Student: I'm studying an 81-residue, three-helix minibinder against an RNA polymerase sigma-70 factor of the ECF subfamily, from Parapedobacter; the sequence may be only one domain of it.
Target: MSQYDLHSDFELADLLNQSDEHAFRHLYDKYWEKLYIIASNRLNDTVEGEEVVQDVFLNLWKKRQSFRLTRGFKNYFAVALKYEVINRRAKRVKNHEFQQLLDDSYDDHIATEDFHRFDLELLETQLEYRINQLPTKCRTVFTMSRQSALTNKQISETLQISEKAVEKHITHAIKFLKHHLSHYFTIIFTLVFG
Starting binder: MDDDDEEFKFDEFFLFFDDGEDDEDTEFLFFLNAMLELLRLIKKVKKNNPDYESSIKELLSLFRSRFGHLFFRFFFELFND

Predicted starting complex, target first:
Amino acid sequence: MSQYDLHSDFELADLLNQSDEHAFRHLYDKYWEKLYIIASNRLNDTVEGEEVVQDVFLNLWKKRQSFRLTRGFKNYFAVALKYEVINRRAKRVKNHEFQQLLDDSYDDHIATEDFHRFDLELLETQLEYRINQLPTKCRTVFTMSRQSALTNKQISETLQISEKAVEKHITHAIKFLKHHLSHYFTIIFTLVFG
Amino acid sequence: MDDDDEEFKFDEFFLFFDDGEDDEDTEFLFFLNAMLELLRLIKKVKKNNPDYESSIKELLSLFRSRFGHLFFRFFFELFND
């Protein structure tokens, strides 16, 4: 039994900032297999899956002294793995088709100064506001799906409703959000492709 | 200070996108998560860099290079009512 099992994620992060290799090993032992399974399945390649997970932990160790944990290691590793897998898939995606999509969507007249007029915190605030306007059951299902990463089957079992009802609630929430946030998504698209 | 986020679980299907075998709702959830992460990174760059304008331009260019397919696929679907 590791004494590090008793530490909160923020205490482990503080130890990691101090280059505590035992805290690092604890995190590796706790998360490696889950990340490996996810990465291997996403890449359909166990060798690349292992390499991606190794890169996730190597990058954490390299930046350990400046690293700041904000929401916990479950969230940190999920995001880190997502970016590493996306990088490897992007290298495998046909670059010509990807570049063609970007070129077709460019607005050649969008200047860098447009960043100064865009309030990116407004989109985050509006997203939270609109999620809170969803009907209670619909909001619960959507939150479990997006923030807790539960599958429709898991949500169905937890809430004791059918999987079809879960799908209906998610689709309703997505339709509502698409309707009320379309202006802000257009702004972000223009910034990303400008 | 912040609680561990017990709601955040590794859902293999929601962590990844590309290659179009996911249904539309799952792809939209990936799009939302990518946009939220982009906003968080931009806020971090603005907070940590007095000359943030060029750093944000580089960040947006990097996201366009790596996630542009996802953003482009959903642009017309999201913004054509």
């Amino acid at each position: 039994m590791s004494q590090y099992d008793l530490h909160s994620d923020f205490e482990l992060a503080d130890l990691l900032n101090q280059s505590d290799e035992h805290a690092f090993r604890h995190l590796y032992d706790k998360y490696w297999e889950k990340l490996y399974i996810i990465a291997s399945n996403r890449l359909n390649d166990t060798v690349e899956g292992e390499e991606v997970v190794q890169d996730v932990f190597l990058n954490l160790w390299k930046k350990r002294q400046s690293f700041r944990l904000t929401r916990g290691f479950k969230n940190y590793f999920a995001v880190a793995l997502k970016y590493e897998v996306i990088n490897r898939r992007a290298k495998r995606v046909k670059n010509h088709e990807f570049q063609q999509l970007l070129d077709d969507s460019y607005d050649d007249h969008i200047a860098t100064e447009d960043f100064h007029r865009f309030d990116l915190e407004l989109l985050e605030t509006q997203l939270e506001y609109r999620i809170n306007q969803l009907p209670t059951k619909c909001r619960t299902v959507f939150t479990m799906s997006r923030q807790s990463a539960l599958t429709n089957k898991q949500i169905s079992e937890t809430l004791q409703i059918s999987e079809k009802a879960v799908e209906k609630h998610i689709t309703h929430a997505i339709k509502f959000l698409k309707h009320h946030l379309s202006h802000y998504f257009t702004i972000i698209f223009t910034l990303v492709f400008g | 200070m912040d609680d561990d986020d017990e709601e955040f679980k590794f859902d293999e299907f929601f962590l990844f996108f590309d290659d179009g075998e996911d249904d539309e709702d799952t792809e939209f959830l990936f799009f939302l998560n990518a946009m939220l992460e982009l906003l968080r990174l931009i806020k971090k760059v603005k907070k940590n860099n007095p000359d943030y304008e060029s750093s944000i331009k580089e960040l947006l260019s990097l996201f366009r290079s790596r996630f542009g397919h996802l953003f482009f696929r959903f642009f017309f679907e999201l913004f054509n009512d």
How does the binder sit on it?

Tutor: We can't say yet. The model doesn't settle on a trustworthy placement, so no contact of the starting design can be relied on. Everything here is computed, structures and outcomes alike: a model's interface score stands in for binding, and nothing has been measured. The starting design is the current lead, and each mutant is compared with whichever design holds that place.

Student: Begin with helix 1 of the binder: E to D at position 7 and F to Y at position 8. With no reliable placement, I can't say what either old residue touches. What's the likely effect?

Tutor: Likely no real change, by the prediction, so the lead stays. The new residues have no dependable contacts either. Both substitutions are mild, which may be why: D keeps the acid's charge on a shorter chain, and Y keeps the ring and adds a hydroxyl.

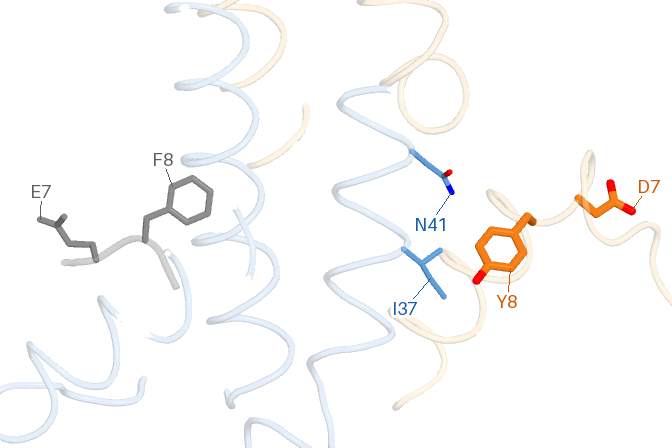
E to D at position 7 and F to Y at position 8, old side chains gray, new ones orange, and the target's I37 and N41 blue. The close-ups each come from a single predicted structure, whose polar contacts are dashed; the text goes by what most predictions agree on, which may be fewer bonds.

Student: Next, in helix 2, D to Q at position 25, again with no trusted contact beforehand. Tell me what that does to affinity for the target.

Tutor: The prediction leaves it unchanged, and D25 stays. The substitution removes a negative charge but keeps a polar side chain. Without a settled pose, the contacts can't tell us why that makes no difference.

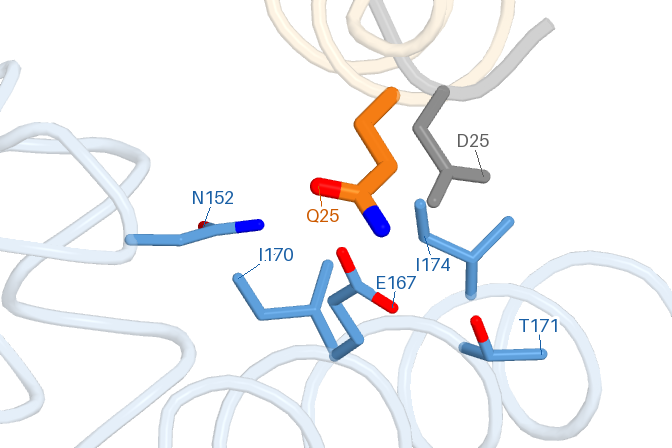
D to Q at position 25, with the target's N152, E167, I170, T171 and I174.

Student: In helix 3, I to L at position 56, its old contacts equally unknown. Does this mutant weaken or strengthen the association of the binder with the target?

Tutor: Neither, as modelled, so I56 is kept. The placement remains uncertain. I and L are equally greasy and the same size, differing only in where they branch, so a small effect is unsurprising.

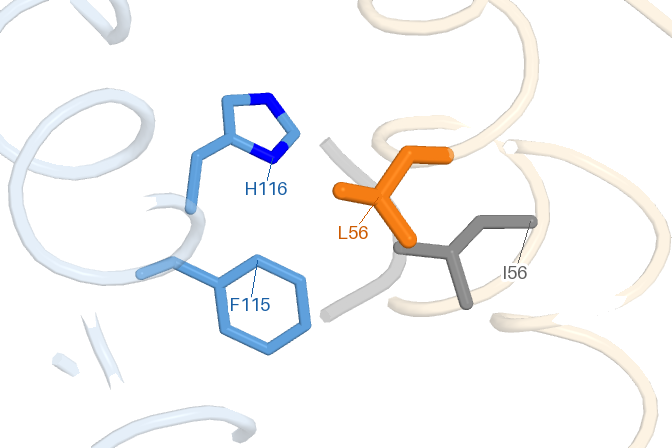
I to L at position 56, with the target's F115 and H116.

Student: Now a pair: L to Y at position 29 in helix 2, and H to I at position 69 in helix 3. Neither old residue has a contact we can trust. What's the likely effect?

Tutor: Likely a loss in binding, so the pair is dropped. One substitution adds a bulky ring with a hydroxyl, and the other trades a polar ring for a greasy chain. With no reliable pose and both made together, we can't tell which one hurts.

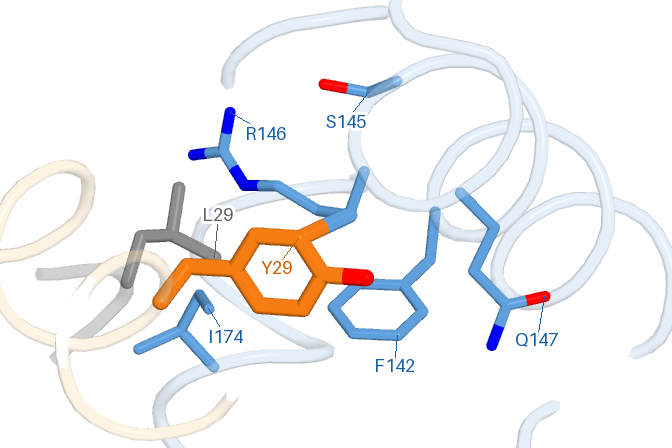
L to Y at position 29, with the target's F142, S145, R146, Q147 and I174.

Student: A single substitution in helix 2: L to E at position 36. The old leucine's surroundings are still unclear. Tell me what it does to affinity.

Tutor: It raises it, according to the prediction, and this mutant becomes the current lead. The pose is now clear enough to read: E36 forms a salt bridge with the target's R146 and lies against its L127. Opposite charges attract, so an acid probably suits this spot better than a leucine, which can't pair with R146.

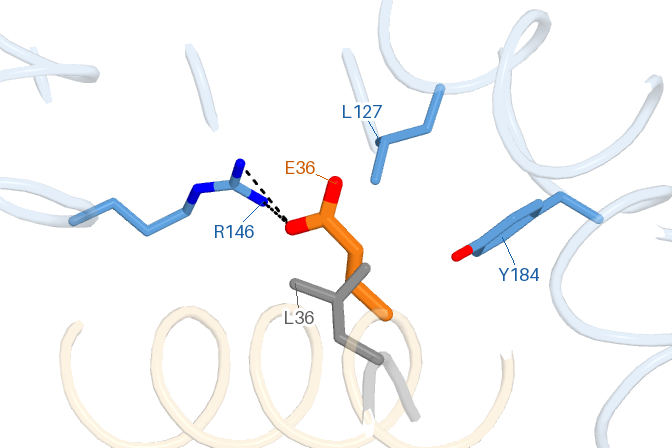
L to E at position 36, with the target's L127, R146 and Y184.

Student: So now we can see old contacts. Four substitutions together: F to Y at position 16, F to M at 28, L to I at 29 and F to E at 74. F16, in helix 1, has no lasting contact. In helix 2, F28 rests on the target's I174, K178 and F185, and L29 on F142 and I174. In helix 3, F74 covers K178. Does this mutant weaken or strengthen the association?

Tutor: It weakens it, by the prediction, and the lead stands. The confident placement is lost too, so there are no new contacts to read. Giving up aromatic surface at 28 and 74 may contribute, but the four came together and none can be blamed alone.

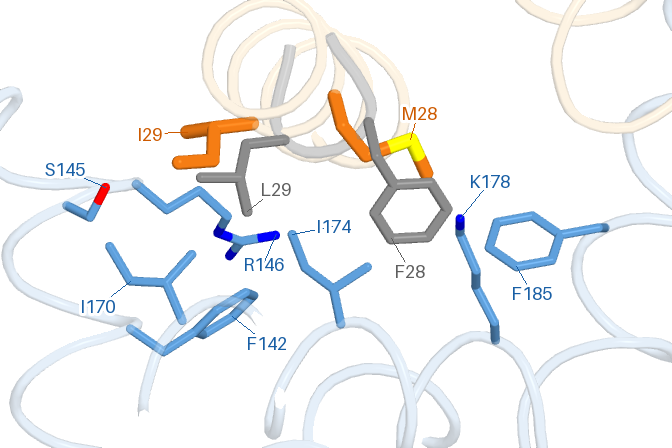
F to M at position 28 and L to I at position 29, with the target's F142, S145, R146, I170, I174, K178 and F185.

Student: Another four: F to I at position 8, F to A at 28, L to M at 29 and F to M at 75. F8 only grazes the target's A78. F28 and L29 sit as you'd just heard, and F75, in helix 3, lies on T186 and F189. What's the likely effect?

Tutor: Likely a loss in binding, so all four old residues stay. Again the model loses its confident pose. Three rings disappear, and F28 shrinks all the way to alanine, so lost greasy contact is a plausible reason. The group still can't be untangled.

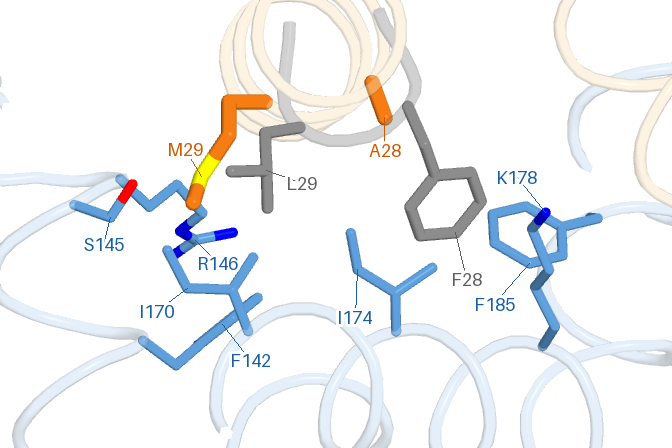
F to A at position 28 and L to M at position 29, with the target's F142, S145, R146, I170, I174, K178 and F185.

Student: Back in helix 1: F to Y at position 16 with D to S at position 18. Neither old residue holds a steady contact. Tell me what the pair does to affinity.

Tutor: It's predicted to leave it unchanged, and the lead is kept. Y16 still finds no lasting partner, and S18 merely brushes the target's R42 and K82. The pose shifts: the binder's Y52 now meets F115, while E77 no longer lies on K178. Both substitutions sit where little was being held, which may be why little changes.

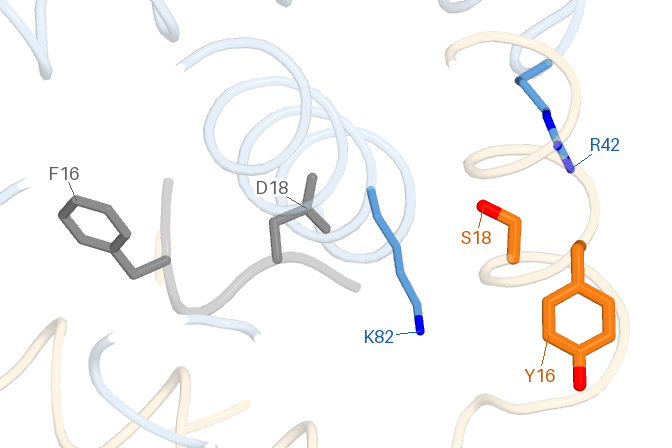
F to Y at position 16 and D to S at position 18, with the target's R42 and K82.

Student: K to L at position 46, near the end of helix 2, and P to V at position 50 in the loop after it. K46 skims the target's D108, H116 and L120; P50 touches nothing steadily. Does this mutant weaken or strengthen the association?

Tutor: Neither, the model suggests, so K46 and P50 remain. L46 does settle on the target's F115, and the binder's F79 gains S182. But the pose shifts, L60 leaves L191, and E77 loses both its packing and its salt bridge with K178. Gains and losses may roughly cancel.

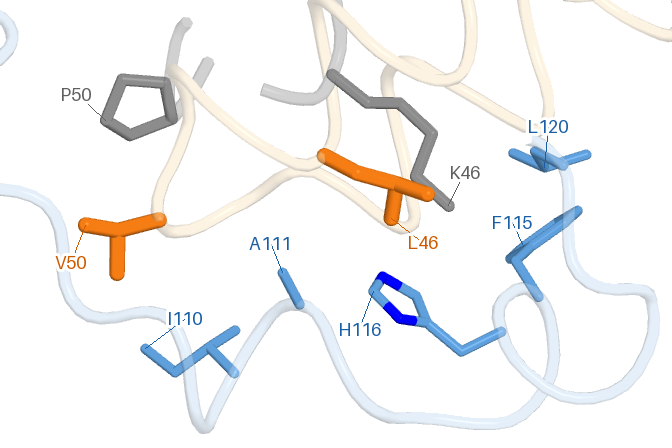
K to L at position 46 and P to V at position 50, with the target's I110, A111, F115, H116 and L120.

Student: Two acids in helix 1 become neutral: D to Q at position 5 and D to Q at position 18. D5 just reaches the target's K74, and D18 has no steady contact. What's the likely effect?

Tutor: Likely no real change, so both acids stay. The pose moves, but neither glutamine gains a firm contact. The old acids weren't holding a salt bridge, so removing their charge probably costs little.

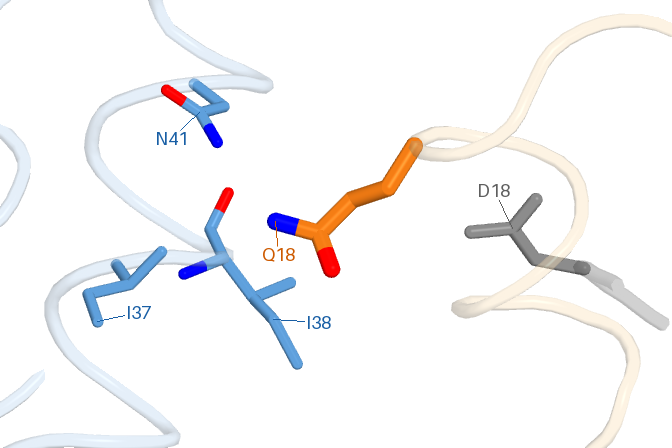
D to Q at position 18, with the target's I37, I38 and N41.

Student: F to R at position 16, on its own. The phenylalanine has no lasting contact. Tell me what this does to affinity.

Tutor: The prediction leaves it unchanged, and F16 is kept. R16 finds no steady partner either, though the pose shifts and E77 leaves K178. Even a swap from greasy to charged matters little here, probably because this side chain meets so little of the target.

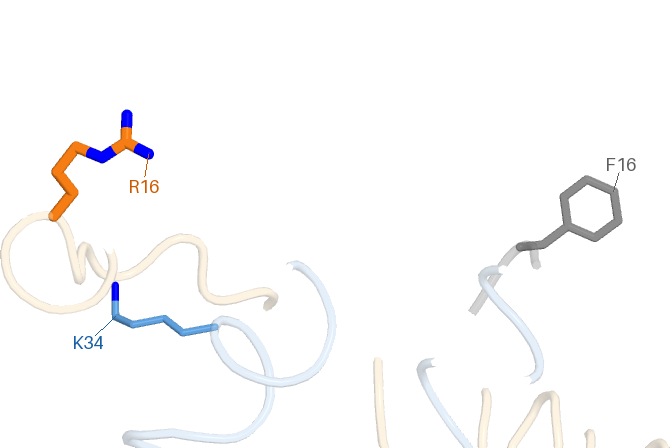
F to R at position 16, with the target's K34.

Student: Position 16 again, F to H, along with V to N at position 45 in helix 2. Neither old residue touches the target steadily. Does this mutant weaken or strengthen the association?

Tutor: Neither, as computed, and the lead is unchanged. H16 only brushes the target's K153, and N45 has no lasting contact. E77's packing on K178 goes again as the pose shifts. Both positions seem to lie at the margins of the interface.

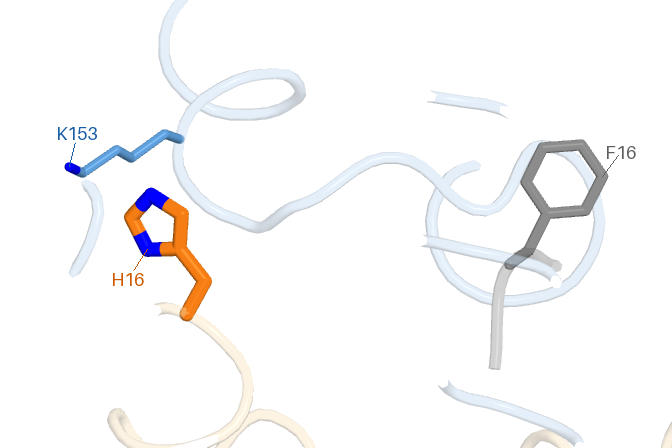
F to H at position 16, with the target's K153.

Student: In helix 2, I to M at position 42, plus D to S at position 81, the binder's last residue. I42 rests on the target's L120; D81 touches nothing steadily. What's the likely effect?

Tutor: Likely a gain in binding, so both substitutions are carried forward in a new lead. M42 covers F115, L120 and L191, while S81 still has no steady contact. Elsewhere Y52 hydrogen-bonds to H116, the backbone of R66 to N87, and F67 meets Y83, though E77 leaves K178. Methionine's longer greasy chain may reach more of the target, but the pair was not tested apart.

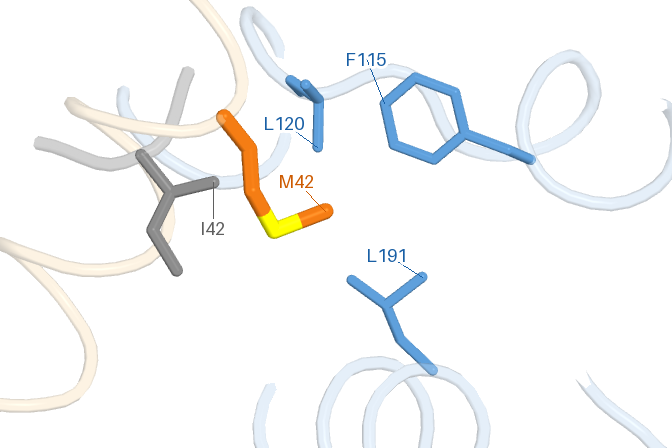
I to M at position 42, with the target's F115, L120 and L191.

Student: From that lead, helix 1 gets E to M at position 7 and F to V at position 13. E7 grazes the target's K74, while F13 sits firmly on I38, A78 and L81. Tell me what this does to affinity.

Tutor: It's predicted to leave it unchanged, so E7 and F13 stay. M7 brushes K34 and K74, and the smaller V13 only skims N75. I'd have expected losing F13's contacts to cost something; the contacts don't explain why it doesn't.

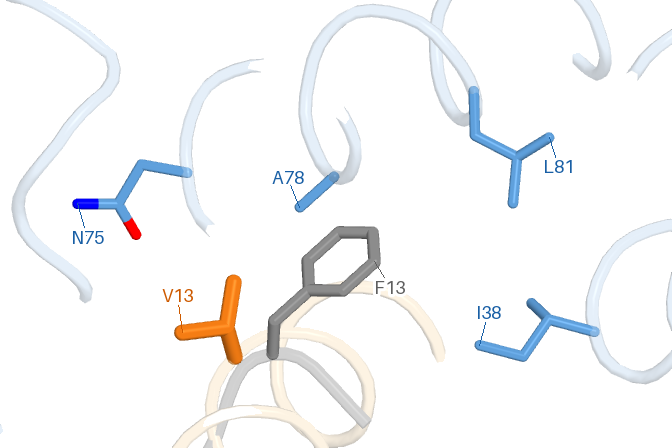
F to V at position 13, with the target's I38, N75, A78 and L81.

Student: L to V at position 39 in helix 2, and S to K at position 61 in helix 3. L39 packs against the target's L123, Y184 and I188; S61 has no steady contact. Does this mutant weaken or strengthen the association?

Tutor: It strengthens it, by a large margin in the prediction, and becomes the current lead with both substitutions. V39 keeps L123 and I188 and swaps Y184 for E124, while K61 still touches nothing steadily. E77 returns to K178, but F31 leaves F185, and L32 leaves both R146 and F185. These contacts don't account for so large a gain, and we can't divide the credit.

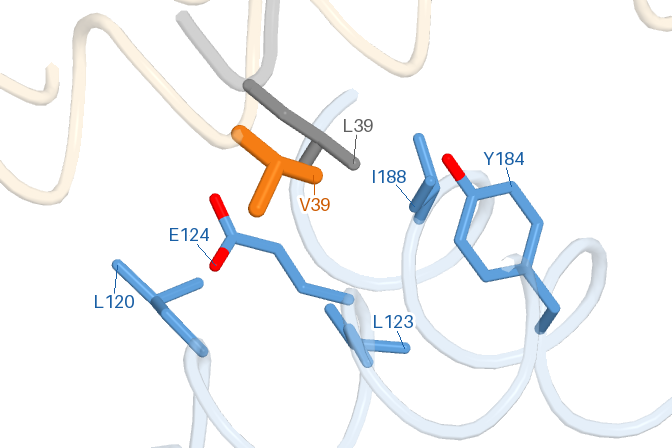
L to V at position 39, with the target's L120, L123, E124, Y184 and I188.

Student: One in helix 3: R to K at position 73. The arginine has no steady contact. What's the likely effect?

Tutor: Likely a loss in binding, so R73 stays. K73 makes no steady contact either. The pose shifts and E77 leaves K178, but that also happened in mutants that held level. Charge is preserved, so the contacts leave this loss unexplained.

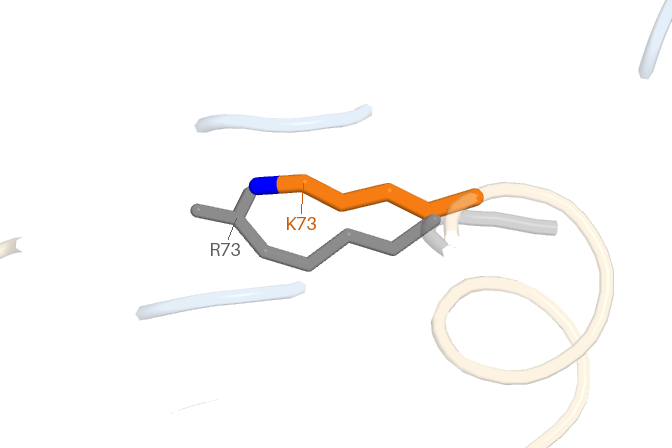
R to K at position 73, with no target residue close enough to be drawn.

Student: Four together: E to D at position 24, F to I at 31 and K to E at 47, all in helix 2, and L to V at 78 in helix 3. E24 grazes the target's K178, L78 lies on F185, and F31 and K47 have no steady contact. Tell me what they do to affinity.

Tutor: They raise it, by the prediction, and all four go into the new lead. D24 forms a salt bridge with K178, and V78 touches K178, S182 and F185. I31 still lacks a steady contact, and E47 sits awkwardly near E121, another acid. Elsewhere F28 gains L177, M42 regains F115 and E53 gains T112, while K43 leaves E121 and F72 leaves F193. The new charge pair may help, but no substitution was isolated.

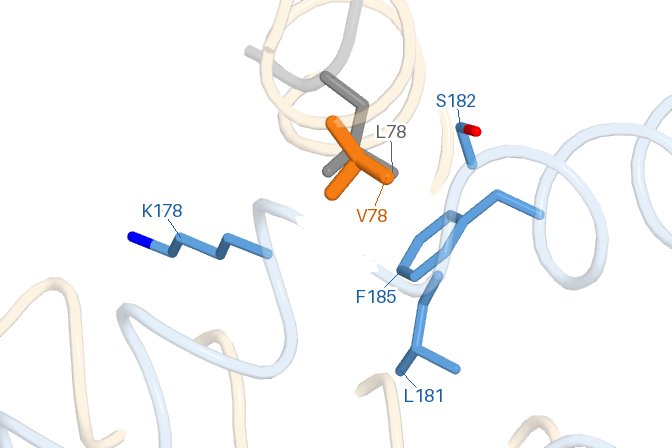
L to V at position 78, with the target's K178, L181, S182 and F185.

Student: Where does that leave us?

Tutor: That last mutant is the best design overall, predicted to bind far better than the starting one, and its modelled interface is confident. Whether it binds in reality is unknown.
Final binder: MDDDDEEFKFDEFFLFFDDGEDDDDTEFLFILNAMEELVRLMKKVKENNPDYESSIKELLKLFRSRFGHLFFRFFFEVFNS

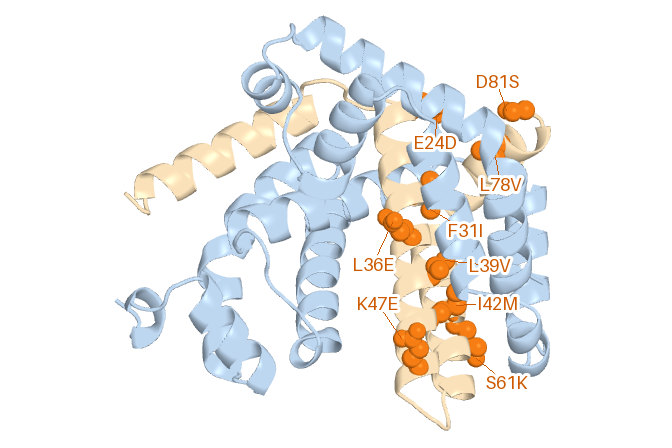
The whole final complex, target pale blue and binder pale orange, with side chains that differ from the start as orange spheres.

Student: So what does this target want from a binder?

Tutor: Mostly a broad greasy face with well-placed charges. The predictions favor keeping F28 and L29 over the target's I174 and its neighbors, with F71, F75 and V78 around F185. Every mutant that altered 28 or 29 fell behind, though always alongside other changes. Around F115 and L120, M42 fits well, helped by Y52 and I56; at 39, valine sits in the favored design, with its share of the credit uncertain.

For charge, the clearest lesson is E36 opposite R146, because it was tested alone. D24 and E77 both pair with K178 in the final model, and K43 pairs with E121 and E124. That makes E47, close to E121, a questionable feature even within a winning group.

Position 16 tolerates Y, R or H with no predicted change, so effort is better spent elsewhere. Avoid trimming the rings that cover I174, K178 and F185, avoid placing acids beside E121, and leave R73 alone even though its role is unclear. And don't simply count contacts: F13 lost most of its own to valine without a predicted penalty.